# Mutating a minibinder against an HPt domain-containing protein

Our target was an HPt domain-containing protein from *Malikia granosa*.

Target sequence: MEGRAMLQQYLASPGPHSLDAAPSASRQPAGLDGLVMNIVHGVAVCGDENAYRRILHQFLERYRAGVAEWRSAPADRGLVLDLAHQLKSVASYLGLERLAATAHEVDDPDASLEQIELAWQRLQATMTEALAAIAAFLSPPPGDSPG

Starting binder sequence: MKRKLTEEDFKKIEEFIFSENRGKYKEEFDDFLDEFEISEEEKKALLMLIDIPFDMAKGMFEAKKKKILKR

Backbone model:
């Protein structure tokens, strides 16, 4: 009796050669309440949707390439703190609530090296989410644009 | 006794936000903003711009200026 039920429990543990258990697990955030993109907030703060869209384009232009370089925290702690502080401010302004929260975690001059690496990984994940959400928001609906 | 922000005051604020020395004089800017009839949220938004890259801050500043001057 126990054998079948126990085997199903093992499928929840690591060890399936599908470490790429990727499809359904790709969006395991840190469990934050915040939105990836609070559009209502961003439009209100920026004044109107057109202004918000222009600033979001600038966000993509500035930060899109950075994600490829963010696999590990930079060794320069001053650079890490400066970038985290910048992202906290930009993200808060634009309603990128999850990104702002993880940037806040990285923006800690007293954190240990291990704490910074963990916080950096969460920052990279929320930046990836934010970039994808922004790109989707800025894209025209498929097939509708020409008409 | 606080006073209303004018176009001329926004020119001074703009010069500060887009100065290479904006980080050095943040406390002075904070004190300057206290002279005006603006909400805590409006003040916080203006202060936040000195931590935002210039290119992005330009659009944010213009939008905030329009909103404050219209009310």
């Amino acid at each position: 009796m126990e054998g079948r039920a126990m085997l199903q429990q093992y499928l929840a543990s690591p060890g399936p050669h599908s470490l790429d258990a990727a499809p359904s697990a790709s969006r395991q955030p840190a469990g934050l309440d915040g939105l990836v993109m609070n559009i209502v907030h961003g439009v209100a703060v920026c004044g109107d949707e057109n202004a918000y869209r222009r600033i979001l384009h600038q966000f993509l232009e500035r930060y899109r390439a950075g994600v490829a370089e963010w696999r590990s925290a930079p060794a320069d702690r001053g650079l890490v703190l400066d970038l985290a502080h910048q992202l906290k401010s930009v993200a808060s302004y634009l309603g990128l609530e999850r990104l702002a929260a993880t940037a806040h975690e990285v923006d800690d001059p007293d954190a240990s090296l291990e704490q910074i690496e963990l916080a950096w990984q969460r920052l990279q994940a929320t930046m990836t989410e934010a970039l994808a959400a922004i790109a989707a928001f800025l894209s025209p609906p498929p097939g509708d644009s020409p008409g | 006794m606080k006073r209303k922000l004018t176009e001329e005051d926004f020119k001074k604020i703009e010069e500060f936000i887009f100065s290479e020395n904006r980080g050095k004089y943040k406390e002075e800017f904070d004190d300057f903003l206290d002279e005006f009839e603006i909400s805590e949220e409006e003040k916080k938004a203006l202060l936040m711009l000195i931590d935002i890259p210039f290119d992005m801050a330009k659009g944010m500043f213009e939008a905030k200026k329009k909103k404050i001057l219209k009310r």

Every structure and binding outcome here was predicted by computation, and none was measured in an experiment.

## P53H and A63Y

We began with two binder residues: Pro53, in a loop against the target's Arg62 and Gln86, and Ala63, on helix 4 against its Cys46. The mutant ranked lower than the starting design. It docked differently, with His53 on the target's Gln58 and Tyr63 on its Val45 and Tyr93. Either losing the rigid proline or adding a bulky ring may have upset the fit.

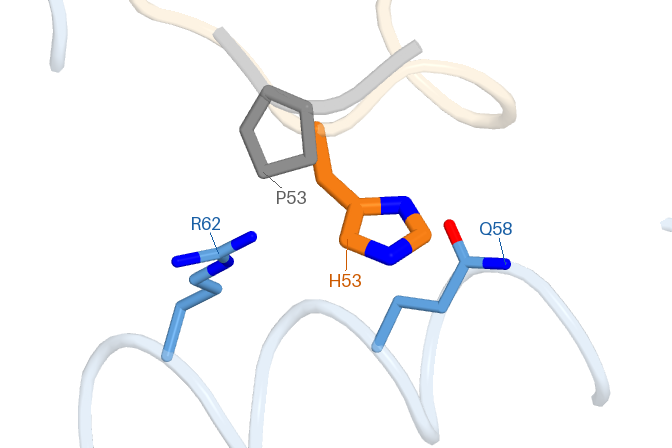
P53H near target Gln58 and Arg62, with the old side chain gray, the new one orange and target residues blue. These views use one predicted model apiece and draw its polar contacts as dashes; the text follows the consensus of the predictions, so the two can differ.

## M56K

Back in the starting design, Met56 on helix 4 rested against the target's Phe59 and Val90. With lysine there, predicted affinity was far lower. No reliable binding arrangement emerged, probably because burying a charge among those nonpolar side chains was too costly.

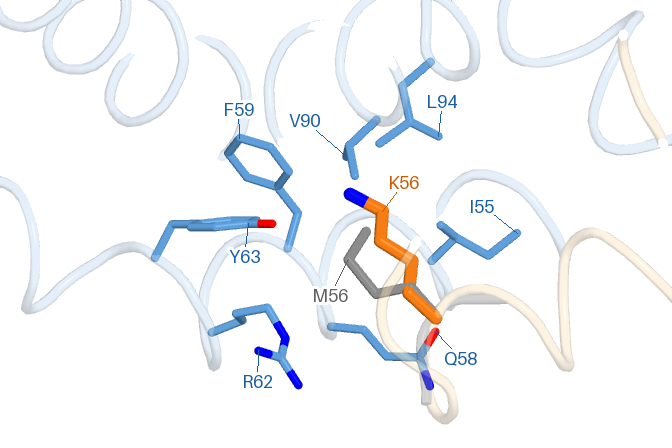
M56K overlaid on the earlier pose, among target Ile55, Phe59, Val90 and Leu94.

## M56L and M60A

Here the binder's Met56 became leucine, and Met60, one turn along, became alanine. Met60 had touched the target's Ile55, Tyr93 and Leu94, with a backbone hydrogen bond to Tyr93. The mutant ranked about level with the start and was not kept.

In a shifted pose, Leu56 met target Gln58, Arg62 and Val90, while Ala60 touched only Tyr93. The binder lost the target's His85 but reached its Gly47, so gains may have offset losses.

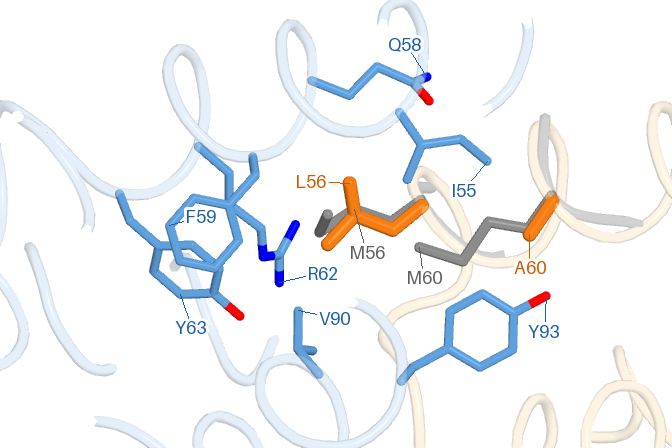
M56L and M60A with target Ile55, Gln58, Phe59, Arg62, Val90 and Tyr93.

## F32W and I52M

The binder's Phe32, on helix 2, had no lasting contact with the target, whereas its loop residue Ile52 lay against target Ser89, Val90 and Tyr93. This pair was disfavored by the calculation. Met52 kept those partners and Trp32 found none, but the binder moved, and its Asp55 lost a backbone hydrogen bond to target Gln58. Perhaps branched isoleucine had seated the loop better, though the tryptophan could also have been responsible.

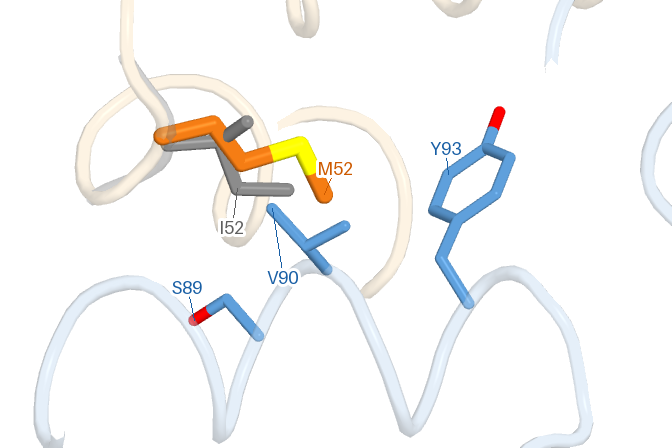
I52M beside target Ser89, Val90 and Tyr93.

## K64M

Lys64, on the binder's helix 4, only grazed the target's Val45 and Tyr93. The methionine mutant was predicted to bind more tightly and became the best design so far. The pose adjusted, Met64 settled against target Val45, and the binder's Lys67 reached target Gly47. An uncharged side chain of similar length probably suited valine's greasy surface better.

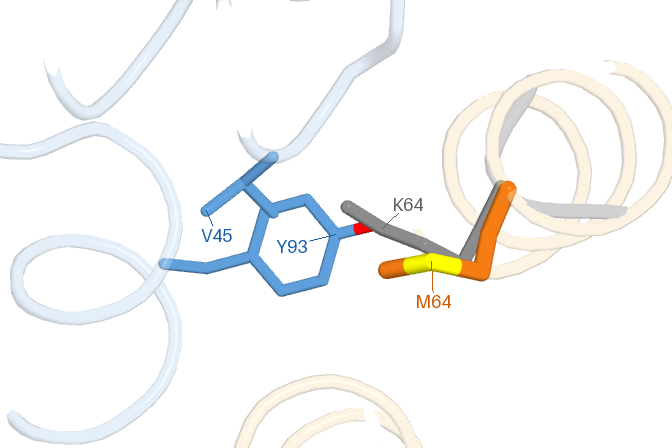
K64M near target Val45 and Tyr93.

## E41L and M48L

Carrying K64M forward, we came to the binder's helix 3. Glu41 made no persistent contact, and Met48 at this stage touched target Ser92 and Tyr93. With two leucines, predicted affinity was higher, and both were kept.

Leu41 joined Met64 on the target's Val45, while Leu48 covered its Ser89, Ser92 and Tyr93. Broader nonpolar contact was a plausible reason, although we could not divide the credit.

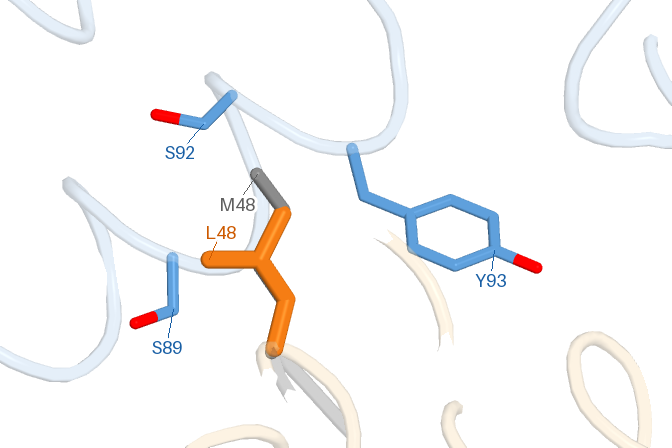
M48L beside target Ser89, Ser92 and Tyr93.

## D55G and M56A

The binder's Asp55 formed a salt bridge with target Arg62 and a backbone hydrogen bond to Gln58. Its neighbor Met56 touched both of those, plus target Phe59 and Val90. The mutant was expected to be a much weaker binder than the best design so far, and it could not be placed with confidence. Removing a charge pair and a hydrophobic anchor together likely left too little grip, and glycine may also have loosened the helix.

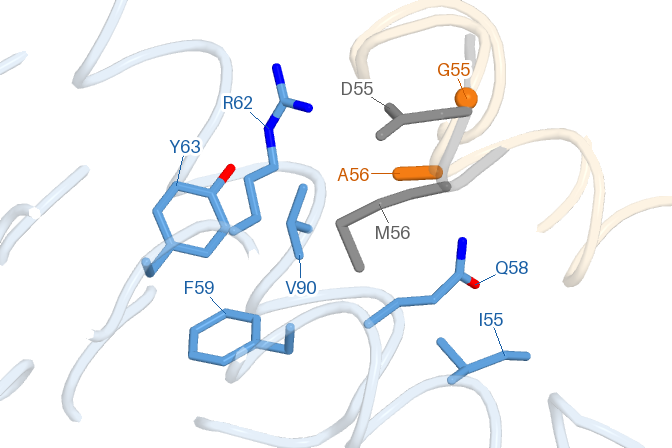
D55G and M56A overlaid on the earlier pose, with target Gln58, Phe59, Arg62 and Val90.

## I52M and G59S

Methionine again replaced the binder's Ile52, over target Ser89, Val90 and Tyr93. Meanwhile serine replaced Gly59 on helix 4, which had brushed target Ile55. The combination ranked lower. Met52 held the same partners and Ser59 added a hydrogen bond to target Gln58, so contacts alone did not explain the drop. Two setbacks involving I52M hinted that shape mattered at position 52.

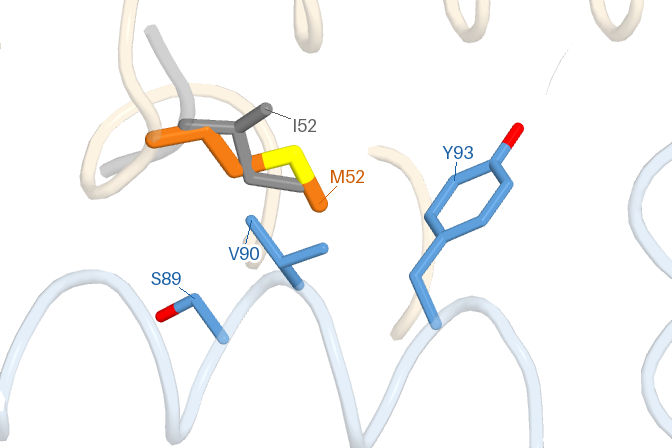
I52M with target Ser89, Val90 and Tyr93.

## F16V and G59S

The same mutation of Gly59, near target Ile55, now came with one at the binder's Phe16, a helix 1 residue without a regular target partner. The calculation favored this mutant, making it the best design so far.

Ser59 again hydrogen-bonded to target Gln58, Val16 stayed out of the interface, and the binder's Met56 lost touch with target Arg62. The new bond may have helped, but serine had also appeared in a lower-ranked mutant, and an indirect effect of Val16 remained possible.

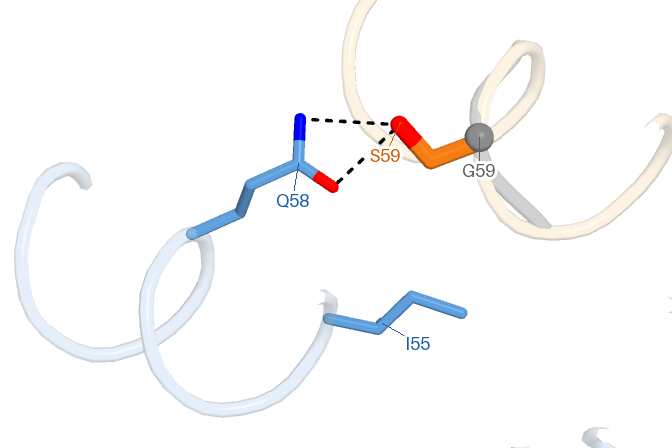
G59S near target Ile55 and Gln58.

## D51H and A63I

Asp51, on the binder's helix 3, leaned on target His85 and hydrogen-bonded to it, while Ala63 skimmed target Cys46, Ala51 and Ile55. This mutant was predicted to bind more weakly.

His51 preserved the bond, and Ile63 made fuller contact with the same neighbors. The binder's Leu41 also reached target Ala44, but Met64 left target Val45 and Met60 lost its backbone bond to target Tyr93. Extra bulk at position 63 may have nudged helix 4, though neither mutation was tested alone.

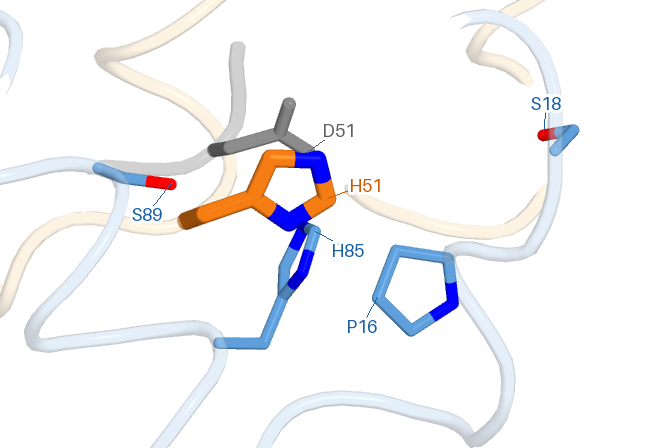
D51H with target Pro16, Ser18, His85 and Ser89.

## M56L

Leucine now came by itself to the binder's Met56, which lay against target Gln58, Phe59 and Val90. Predicted affinity was essentially unchanged, and methionine stayed. Leu56 retained target Gln58 and Val90 without reaching Phe59. Set beside the lysine mutant, this suggested that nonpolar bulk mattered more than that particular contact.

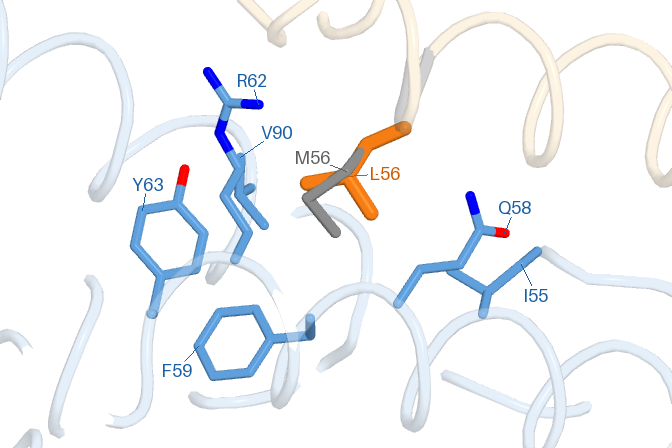
M56L among target Gln58, Phe59 and Val90.

## A45L and P53A

The binder's Ala45, on helix 3, sat against target Tyr93, and Pro53 against target Arg62 and Gln86. Mutating both was strongly disfavored by the calculation.

Ala53 kept only the arginine. Leu45 added target Val45, but the binder's Leu41 and Met64 both lost that valine, and Leu48 lost target Ser92. The larger side chain may have displaced its neighbors, or the loop may have slackened without proline.

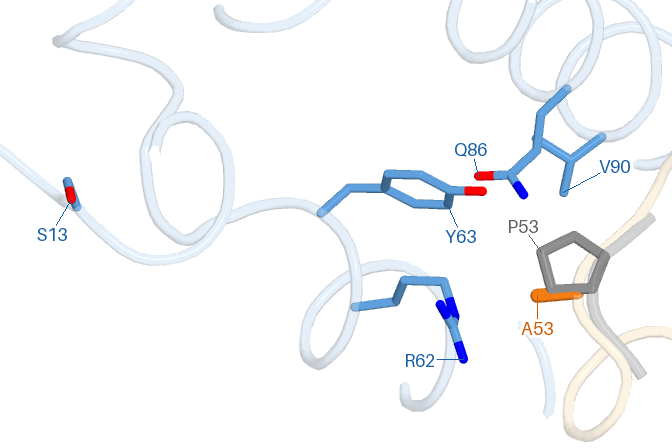
P53A near target Arg62, Gln86 and Val90.

## R22M and L49F

From a binder loop, Arg22 hydrogen-bonded to the backbone of target Pro14, while Leu49 on helix 3 touched target Tyr93. The mutant ranked far lower.

Met22 offered no replacement bond. Phe49 still met the tyrosine, but helix 4 lost contacts with target Gln58 and Val45, along with its backbone bond to Tyr93. The missing arginine bond and crowding by the new ring were both plausible causes.

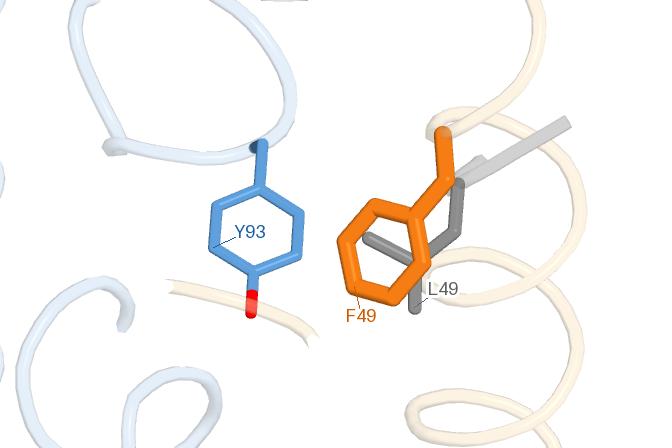
L49F beside target Tyr93.

## L48E

What about a charge at the binder's Leu48, which lay across target Ser89, Ser92 and Tyr93? The glutamate mutant was expected to bind about equally well, so leucine remained. Glu48 gave up Ser89 but hydrogen-bonded to target Ser92 and the Tyr93 backbone, and the binder's Lys44 also bonded to that serine. Apparently this partly polar surface could trade nonpolar contact for hydrogen bonds.

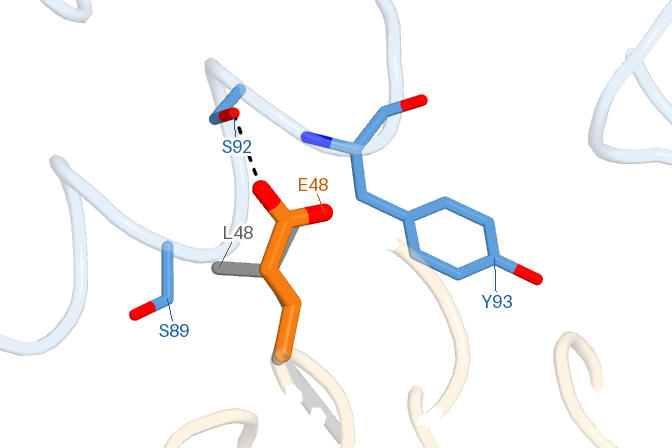
L48E with target Ser89, Ser92 and Tyr93.

## D51H and M56D

We returned to the binder's Asp51, partner of target His85, and Met56, against target Gln58, Phe59 and Val90. Binding was predicted to be far weaker, and no dependable pose was found. His51 had allowed a defined complex earlier, so suspicion fell mainly on Asp56. Like lysine, it would have brought charge into a hydrophobic site.

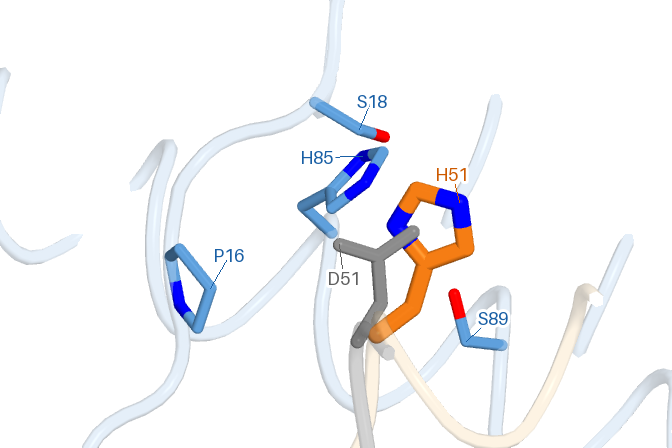
D51H overlaid on the earlier pose, near target Pro16, His85 and Ser89.

## M60F

The binder's Met60 fitted among target Ile55, Tyr93 and Leu94, with its backbone bond to the tyrosine. Phenylalanine gave a much lower predicted affinity.

The ring kept those neighbors and even added target Cys46, yet the pose shifted and the bond disappeared. Because the Ala60 mutant had lacked that bond without ranking lower, the likelier problem was a ring too bulky and rigid for the space.

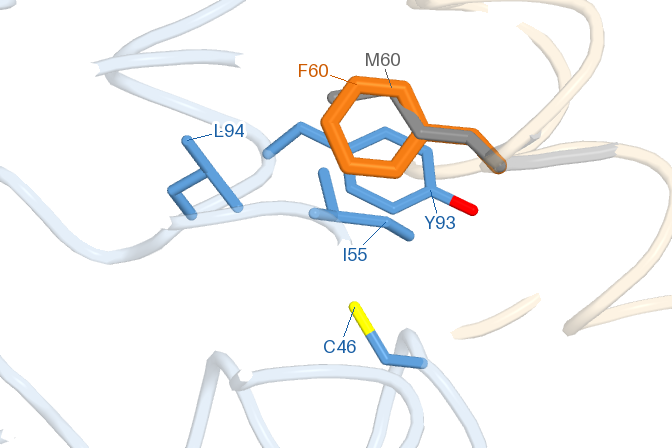
M60F among target Cys46, Ile55, Tyr93 and Leu94.

## S59L and M60I

This mutant altered the binder's Ser59, bonded to target Gln58, and Met60, among target Ile55, Tyr93 and Leu94. It was expected to be a far weaker binder.

Leu59 touched the glutamine without bonding, although the binder's Asp55 gained a bond to it. Ile60 fell short of target Leu94. Elsewhere, the binder's Leu49 and Ile52 came off target Tyr93, and Leu48 off target Ser92. Branching near the backbone at position 60, or bulk at 59, may have pried the surfaces apart.

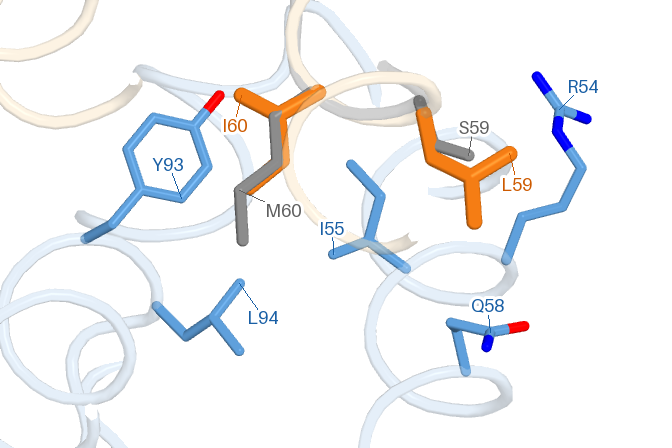
S59L and M60I with target Ile55, Gln58, Tyr93 and Leu94.

## R22W and L49E

Again the mutations fell on the binder's Arg22, bonded to the backbone of target Pro14, and Leu49, against target Tyr93. The calculation heavily disfavored the pair.

Trp22 found no stable partner. Glu49 touched and hydrogen-bonded to the tyrosine, while the binder's Met60 lost its own bond there. The new bond may not have repaid stripping water from a charge, though losing arginine could also have explained the drop.

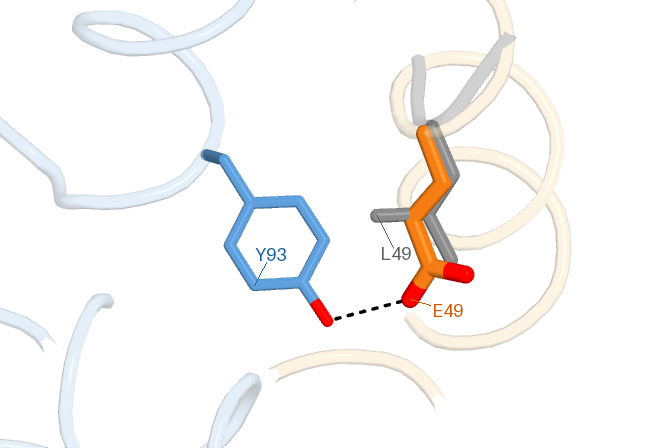
L49E beside target Tyr93.

## F16V, E41L, M48L, G59S and K64M together

The overall best design carried these five mutations. It ranked far higher than the start, with a confidently predicted interface.

Final binder sequence: MKRKLTEEDFKKIEEVIFSENRGKYKEEFDDFLDEFEISELEKKALLLLIDIPFDMAKSMFEAMKKKILKR

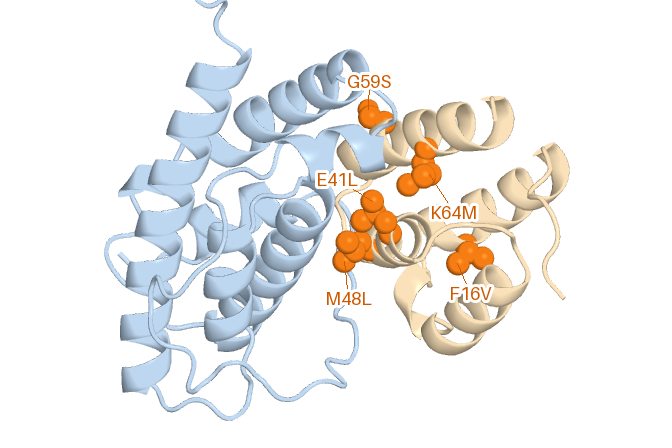
The whole final complex, with the target pale blue, the binder pale orange and side chains that differ from the start as orange spheres.

So what did this target want? The predictions favored a nonpolar center, with binder positions 52, 56 and 60 covering target Ile55, Phe59, Val90, Tyr93 and Leu94. Position 56 accepted methionine or leucine, and position 60 suited flexible methionine, with alanine tolerated in one double mutant. Met64 against target Val45 was the only gain traced to a single mutation. The favored design also placed Leu41 on that valine, and small Ala45 and aliphatic Leu49 on target Tyr93. Position 48 took leucine or glutamate.

Around that center, the predictions favored designs with matched polar partners: the binder's Asp55 with target Arg62, Asp51 with His85, Ser59 with Gln58, and Arg22 and Lys67 with the target's backbone. None of these was tested in isolation.

As for what to avoid, paired mutations counseled caution about replacing the binder's Ile52, Pro53 or Arg22, enlarging positions 45, 49 or 63, or putting charge at 49 or isoleucine at 60. The clearest predicted penalties came from a charge at position 56 and an aromatic ring at position 60.